The target is Group-specific protein: MRLEYRLNDEAKQYPALWNYADISVSEAVARMTCEYFIKEGDTYVVTATAMDPDRTAVLYVQKETFFDDPSEPTYSHIGFEIRELQGADSILIESKDVWNHEEILSSLHSDILYIQRNGMPMEFTLDSREIDEDRKCYVYYGKFTGEHR

The starting antibody Fv, with heavy (HC) and light (LC) chains each numbered sequentially: VH: EVQLQESGPSLVKPSQTLSLTCSVTGDSRHFRLWSWIRKFPGNKLEYMGYISRKGNTFYHPSLKSRISITRDTSKNQHYLQLSSVTTEDTATYYCANLSNGYWGEGTLVTVSA VL: DIVLTQSPATLSVTPGDSVSLSCRASQSVSNRLHWYQQKSHESPRLLIKYANQLQSGIPSRFSGSGSGTDFTLSINSVETEDFGMYFCQQGLSEPVTFGGGTKLEIK

A model of the two together, with the target as the first chain:
């Protein structure tokens, strides 16, 4: 299917910034789930999503200022990171490199994850999600609640 | 560009609740955490806590019994409440987004009879 | 809590001198250490993020180095506008903590 990122700028008639002519439905759903998009060193906030009549997935974005973290890993295929928000920073809790988007969709779309810590599934609640094309990964930001299953 | 501004009373009596408002102007949609920090006389900085975009909170353990941080997303404001204040709570209070280095101008709150 | 110890507490210098400010963490904070400047009656200003990343709009005479437990903020050729307080802050472990500060003052 086709997917476009369009600048949310009415004066410029919402120009397409990026287009992807032939992506899987799973990738389109994963991207449409993310509030943030990183490409070429820039961070964009997704302000709205739409499906055009020709079945193009559309993400309307605004450019934002964001600080880089030079120590962050890059992935070979499709990275998936779980990161805990702590005050000024995020802490990498878990990562994997997978072959297809289907392997991460249910986790990426969930408001609550259960993450194994010392053999115990600990509750982790969603804050936000991003796709980072520069690092080839999706990031699930959240916080442990202190509860377990 | 984003600006943060603290507002509230400058004088609070002991045992009362200190209530402050942080107003955020400009595009802050990339903020994930909204923090409160205070600076005591003598230049000691203390991180008080935060509220996340989804309403999850963290409070400094020494304040956990007396602190509440809340937000109103429709007004782009977040709030600090500190109950049962003493003269030791006299400080300059800042709201901040530490991830992006945004700080308000600070507001001095004096606790005295 | 991670304790950040800044030294010296006060540093008296003449404009044009080059100086180094130390921040030592009680346990490793990796590269999650940040430097702020705060002048009288102003809010803190972020100078350096992630130990060595100079922030936009900060003069190139400022630089940062270190990792783990020992960190340094360096100012080449101090200018009169640089006098004030300097704080380090760690963002690796909750709660976020700040150092006690170094006062940079005119000699």
């Amino acid at each position: 299917m086709r997917l476009e990122y369009r600048l949310n700028d009415e004066a410029k008639q919402y120009p397409a910034l990026w287009n992807y002519a032939d992506i899987s439905v799973s990738e389109a759903v994963a991207r449409m789930t993310c509030e943030y998009f990183i490409k070429e060193g820039d961070t964009y906030v997704v302000t709205a999503t739409a499906m055009d009549p020709d079945r193009t997935a559309v993400l309307y974005v605004q450019k934002e200022t964001f600080f880089d973290d030079p120590s962050e890993p890059t992935y070979s295929h499709i990275g998936f990171e779980i990161r805990e928000l702590q005050g000024a920073d995020s802490i990498l809790i878990e990562s994997k490199d997978v072959w297809n988007h289907e392997e991460i969709l249910s986790s990426l779309h969930s408001d609550i994850l259960y993450i194994q810590r010392n053999g115990m599934p600990m509750e982790f609640t969603l804050d936000s999600r991003e796709i980072d094309e520069d690092r080839k990964c999706y990031v699930y930001y959240g916080k442990f609640t202190g509860e377990h299953r | 560009e984003v600006q943060l501004q603290e507002s509230g009373p400058s004088l609070v009596k002991p045992s009362q609740t200190l209530s402050l408002t942080c107003s955020v102007t400009g595009d802050s949609r990339h903020f994930r955490l909204w923090s409160w920090i205070r600076k005591f006389p003598g230049n000691k900085l203390e991180y008080m806590g935060y509220i996340s975009r989804k309403g999850n909170t963290f409070y400094h353990p020494s304040l956990k019994s007396r602190i509440s941080i809340t937000r109103d997303t429709s007004k782009n404001q977040h709030y600090l409440q500190l109950s049962s204040v003493t003269t030791e709570d006299t400080a300059t209070y800042y709201c901040a987004n530490l991830s992006n280095g945004y700080w308000g101008e600070g507001t001095l709150v004096t606790v005295s009879a | 809590d991670i304790v950040l110890t800044q030294s010296p507490a006060t540093l008296s210098v003449t404009p044009g001198d080059s100086v180094s400010l130390s921040c030592r963490a009680s346990q490793s904070v990796s590269n999650r250490l940040h430097w702020y400047q705060q002048k009288s009656h102003e809010s803190p200003r972020l100078l350096i993020k992630y130990a060595n990343q100079l922030q936009s709009g900060i003069p190139s005479r400022f630089s940062g180095s270190g990792s783990g437990t020992d960190f340094t903020l360096s100012i080449n050729s101090v200018e009169t506008e640089d006098f004030g307080m300097y704080f380090c802050q760690q963002g690796l472990s909750e709660p976020v903590t700040f150092g006690g500060g170094t006062k940079l003052e005119i000699k």

All structures and outcomes here are computed predictions and may not match real binding.

## Variant 1: LC Y50R

LC Y50, in CDR-L2, lies against target D69 and hydrogen-bonds to target D89. The predicted consequence of Y50R for complex formation is a loss, so the starting design remains the template. Arginine might seem suited to two aspartates, but the variant cannot be placed reliably on the target. The ring may supply a fit that charge cannot replace.

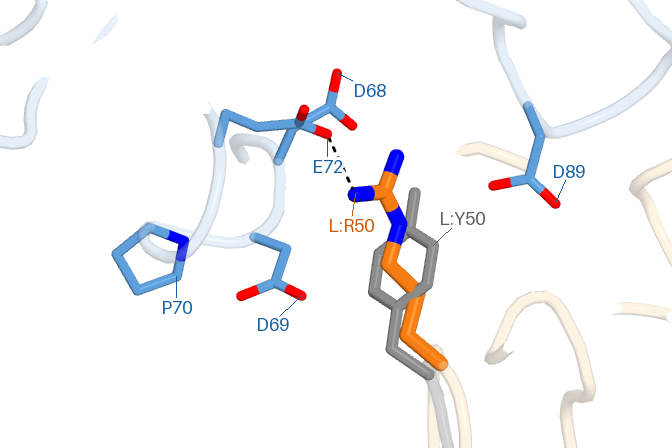
LC Y50R near target D69 and D89, with the old side chain gray, the new one orange and target residues blue. These views use one predicted model apiece and draw its polar contacts as dashes; some don't hold up in repeat predictions, and the text doesn't count them.

## Variant 2: HC R32F, HC S52R

HC R32, in CDR-H1, pairs with target E130, hydrogen-bonds to S128 and touches Y141. HC S52, in CDR-H2, hydrogen-bonds to target D127. If the binder takes on both edits, its engagement will likely be greatly impaired. No dependable binding arrangement emerges. Either the lost charge pair or the bulk replacing serine could be responsible.

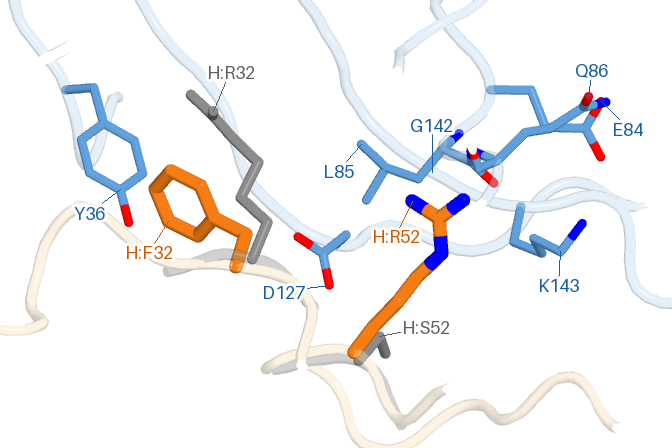
HC R32F and S52R, overlaid on the template's pose near target Y36, D127 and K143.

## Variant 3: HC F58Y, LC E94D

HC F58 has no lasting target contact, while LC E94, in CDR-L3, touches target Q86 and forms a salt bridge with K143. The variant gains predicted affinity and becomes the template. LC D94 keeps both contacts and adds hydrogen bonds to target Q86 and the G87 backbone. The shorter acid may fit this loop better, although HC Y58, still without steady contact, could contribute indirectly.

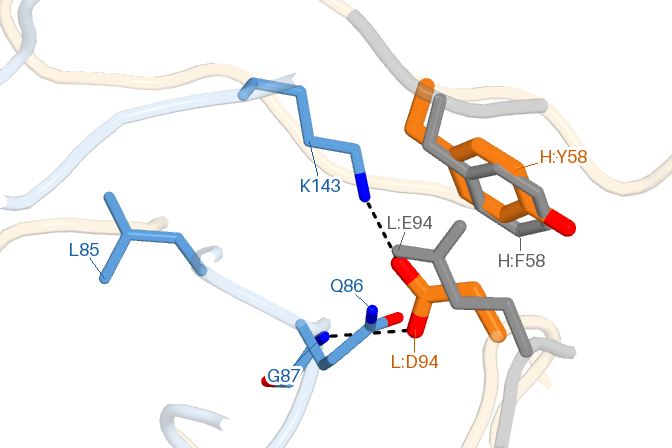
LC E94D and HC F58Y with target Q86, G87 and K143.

## Variant 4: HC R29I, HC N100R

HC R29 now only grazes target Y36, T47, Q62 and E64, and HC N100, in CDR-H3, rests on target F67. The variant is predicted to bind better, and both edits are kept. The binder shifts: HC R100 meets target D68, HC I29 makes no steady contact, and HC H30 and F31 gain packing on target V45 and T43, respectively. Either the charge match or the reseated CDR-H1 may explain the gain.

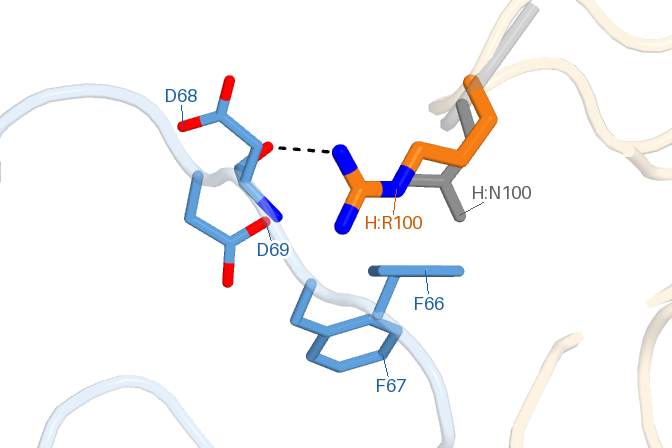
HC N100R near target F67 and D68, with the old binder overlaid on the new pose.

## Variant 5: HC F31I

HC F31 spreads across target T43, Y44, V45, K63 and E64. For complex formation, the expected result of F31I is a gain, making this the template. Isoleucine touches only target T43 and E64, but HC S28 gains a hydrogen bond to target E64 and HC R53 reaches target Y141. A smaller hydrophobic side chain probably lets its surroundings settle better.

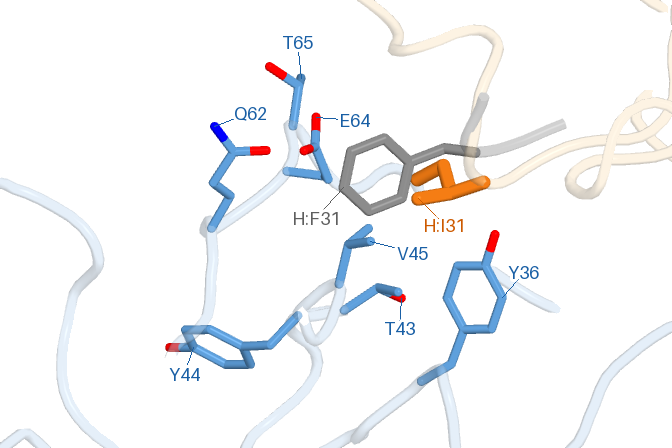
HC F31I with target T43, V45 and E64.

## Variant 6: HC Y50Q

HC Y50, in CDR-H2, lies against target Q86 and G87. With Y50Q, engagement will likely be severely weakened. Glutamine touches target K143 instead, the binder shifts, and HC L33 loses its contact with target G87. Glycine leaves the backbone exposed, and a flat ring probably covers it better than a flexible amide does.

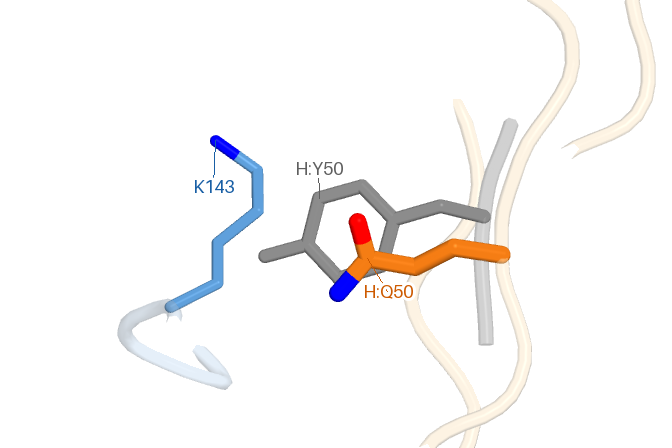
HC Y50Q and target K143, with the old binder overlaid on the new pose.

## Variant 7: HC S52N

HC S52 hydrogen-bonds to target D127 in the current template. The S52N variant loses predicted affinity. The binder docks differently, with asparagine bonding to target D42 and the backbones of E40 and G41. The original arrangement may have room only for a small side chain here.

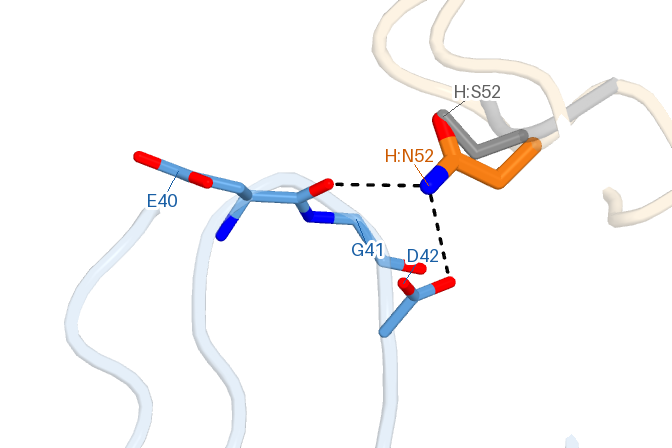
HC S52N with target E40, G41 and D42, the old binder overlaid on the new pose.

## Variant 8: HC D27E, HC Y50E, LC L92M

HC D27 has no steady contact, HC Y50 covers target Q86 and G87, and LC L92 brushes target Q86 and I91. The variant is modelled to bind far worse. Yet HC E50 pairs with target K143 and bonds to the G87 backbone, and LC M92 rests on target I91. HC E27 remains unengaged. Losing the ring is a plausible cause, as in variant 6, though it is not isolated here.

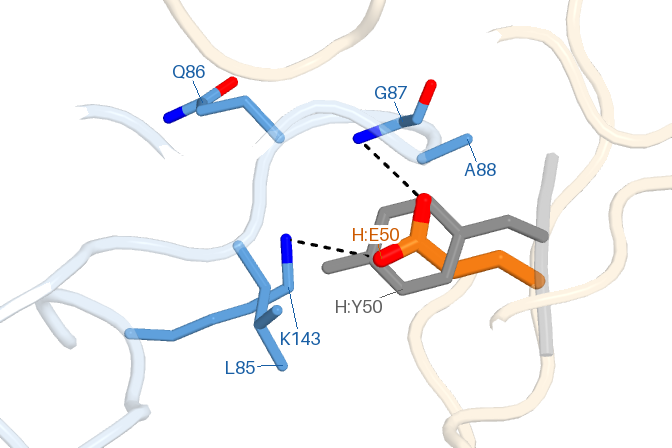
HC Y50E with target Q86, G87 and K143.

## Variant 9: HC S28R, HC Y102K, LC S93A

HC S28 hydrogen-bonds to target E64, HC Y102 has no lasting contact, and LC S93 skims target Q86. The edits make essentially no difference to predicted complex formation, so the template stays. HC R28 forms a salt bridge with target E64, while the other two positions gain nothing. An exposed charge pair may be worth little more than the hydrogen bond it replaces.

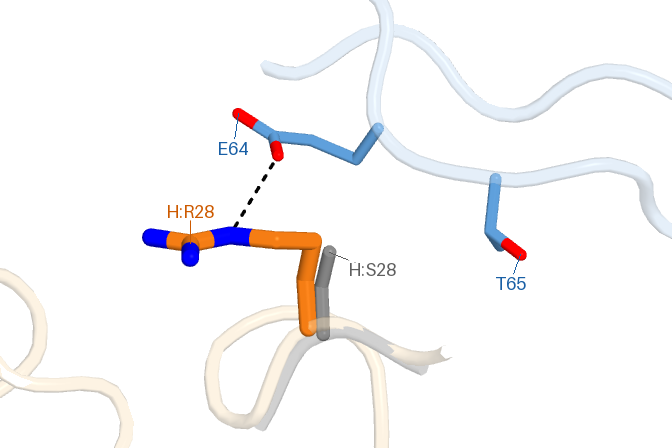
HC S28R beside target E64 and T65.

## Variant 10: LC S93R, LC D94N

LC S93 lightly touches target Q86, while LC D94 bonds to target Q86 and G87 and pairs with K143. If the binder adopts these edits, engagement will likely be impaired. LC N94 still hydrogen-bonds to the loop but loses the salt bridge, and LC R93 approaches target R117. Both lost attraction and new repulsion may contribute.

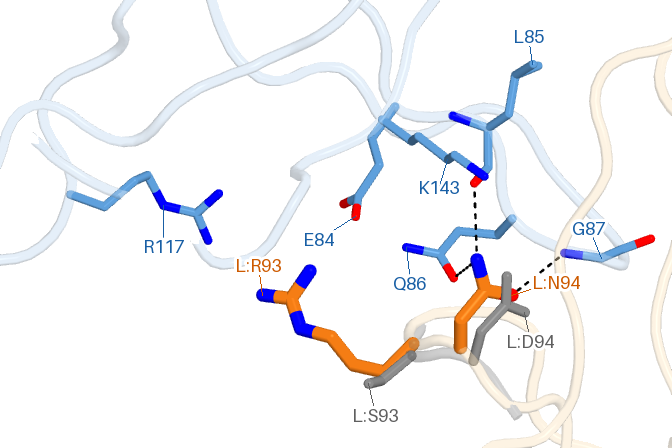
LC D94N and S93R with target Q86, R117 and K143.

## Variant 11: HC I31R, LC G91D

HC I31 sits against target T43 and E64, and LC G91 is just within reach of target Q86, A88 and I91. The variant loses much of its predicted affinity. No reliable pose is available to show why. Burying either new charge could be costly, since it must shed water.

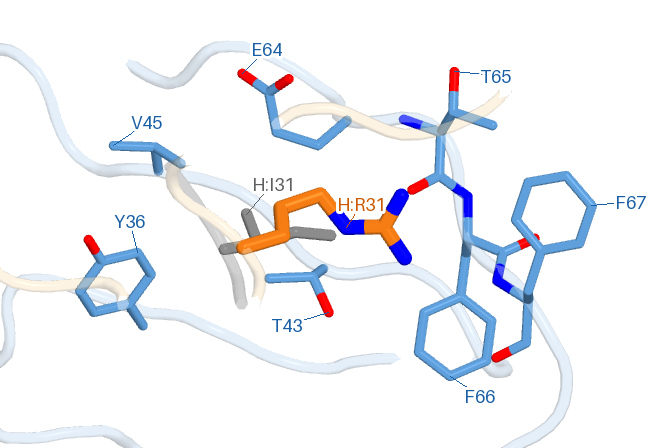
HC I31R, overlaid on the template's pose near target Y36, T43 and E64.

## Variant 12: HC H30R, HC K54G, LC G91V

HC H30 bonds to target Y36 and E64 and touches V45. HC K54 pairs with target E35 and lies along Y36, D127 and S128, while LC G91 grazes the target around A88. The variant is predicted to bind better and becomes the template.

HC R30 forms a salt bridge with target E64 and a hydrogen bond to Q62. The HC G54 backbone bonds to target D127, and LC V91 fits against target A88. Charge pairing, backbone freedom and a filled gap may each help.

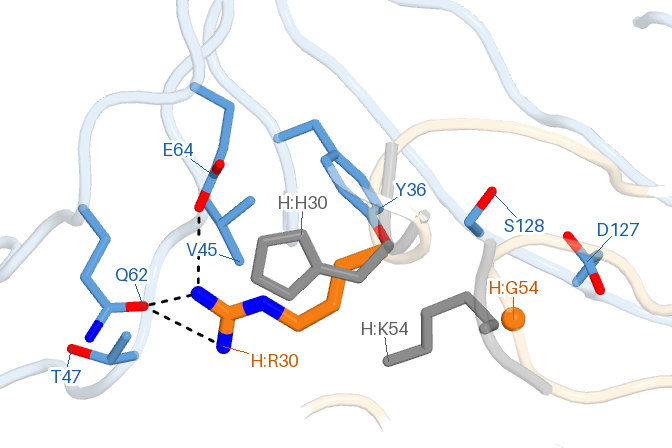
HC H30R and K54G with target Q62, E64 and D127.

## Variant 13: HC N56V, LC R32M, LC D94N

HC N56 hydrogen-bonds to target D127. LC R32, in CDR-L1, bonds to the backbones of target D89 and S90, and LC D94 pairs with target K143. The computed consequence for complex formation is a large loss. All three new residues still touch the target, but those polar interactions disappear, and packing apparently cannot compensate.

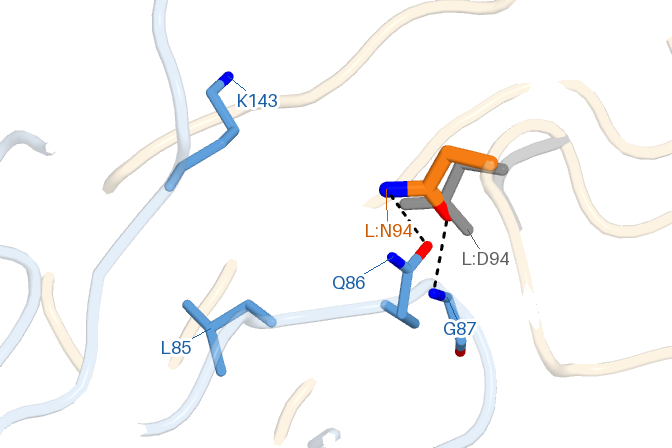
LC D94N with target Q86, G87 and K143.

## Variant 14: HC L98E, LC L92Y

HC L98, in CDR-H3, covers target G87 and A88, whereas LC L92 hardly reaches target Q86 and I91. With both edits, engagement will likely fall sharply. LC Y92 remains marginal, HC E98 only grazes target A88, and HC L33 and S35 lose hold of target G87. An acid probably suits this uncharged patch poorly, especially near target D89.

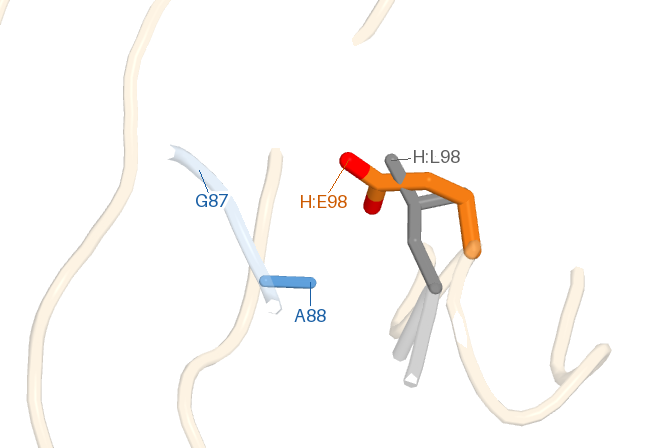
HC L98E beside target G87 and A88.

## Variant 15: HC I31F, LC V91G

These edits restore two starting residues. HC I31 now touches target Y36, T43, E64 and F66, and LC V91 meets target A88. The variant loses predicted affinity. HC F31 reaches target Y44 and V45, but the HC S28 hydrogen bond and HC R30 salt bridge to target E64 vanish. This echoes variant 5, although the faint contacts of LC G91 may also matter.

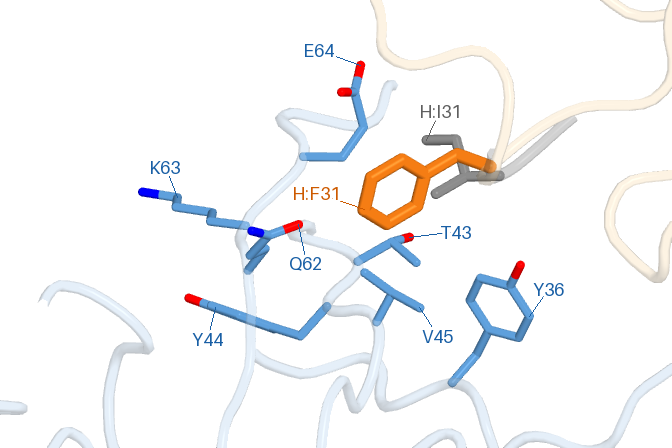
HC I31F with target T43, Y44, V45 and E64.

## Variant 16: HC R32I

In the template, HC R32 only brushes target F66. The R32I variant is expected to bind far worse. Isoleucine settles on target Y141, while HC R30 trades its bonds to target Y36 and Q62 for ones to E130 and Y141. HC R32 may therefore help position CDR-H1 despite making little contact itself.

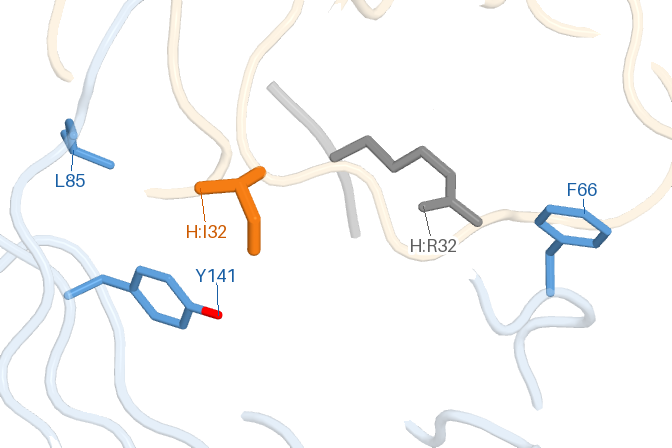
HC R32I with target F66, L85 and Y141.

## The resulting design

The best design is variant 12, predicted to bind far better than the start. It carries HC R29I, H30R, F31I, K54G, F58Y and N100R, with LC G91V and E94D.

Its sequence: VH: EVQLQESGPSLVKPSQTLSLTCSVTGDSIRIRLWSWIRKFPGNKLEYMGYISRGGNTYYHPSLKSRISITRDTSKNQHYLQLSSVTTEDTATYYCANLSRGYWGEGTLVTVSA VL: DIVLTQSPATLSVTPGDSVSLSCRASQSVSNRLHWYQQKSHESPRLLIKYANQLQSGIPSRFSGSGSGTDFTLSINSVETEDFGMYFCQQVLSDPVTFGGGTKLEIK

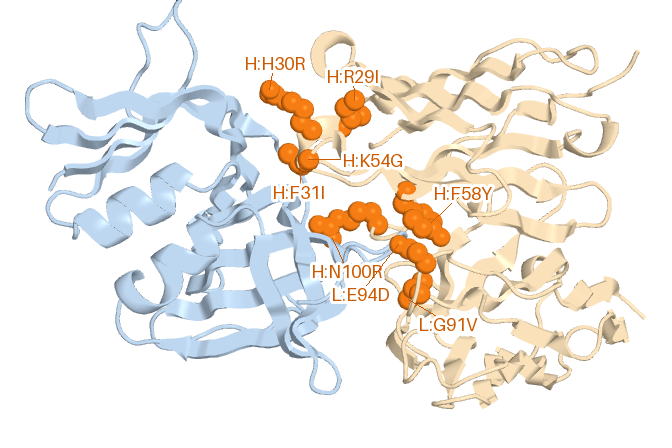
The final complex, with the target pale blue, the binder pale orange and side chains that differ from the start as orange spheres.

The predictions favor a close fit around the target loop from Q86 to S90. An aromatic ring at HC 50 and aliphatic side chains at HC 33, HC 98, LC 91 and LC 96 cover target G87 and A88. Polar partners surround them: LC Y50 for target D89, LC R32 for the loop backbone, and a short acid at LC 94 for target K143.

Elsewhere, they favor isoleucine over phenylalanine at HC 31 and a small hydroxyl at HC 52 facing target D127, with HC R53 spanning target Y36, E130 and Y141. Arginines at HC 30 and HC 100 complement target E64 and D68, and glycine fits at HC 54, though these were tested only alongside other edits.

The predictions disfavor replacing either chain's Y50, enlarging HC S52 or exchanging HC R32 for a hydrophobic residue. Combined edits also caution against acids at HC 98 or LC 91 and against neutralizing LC D94. An added salt bridge alone does not ensure better predicted binding.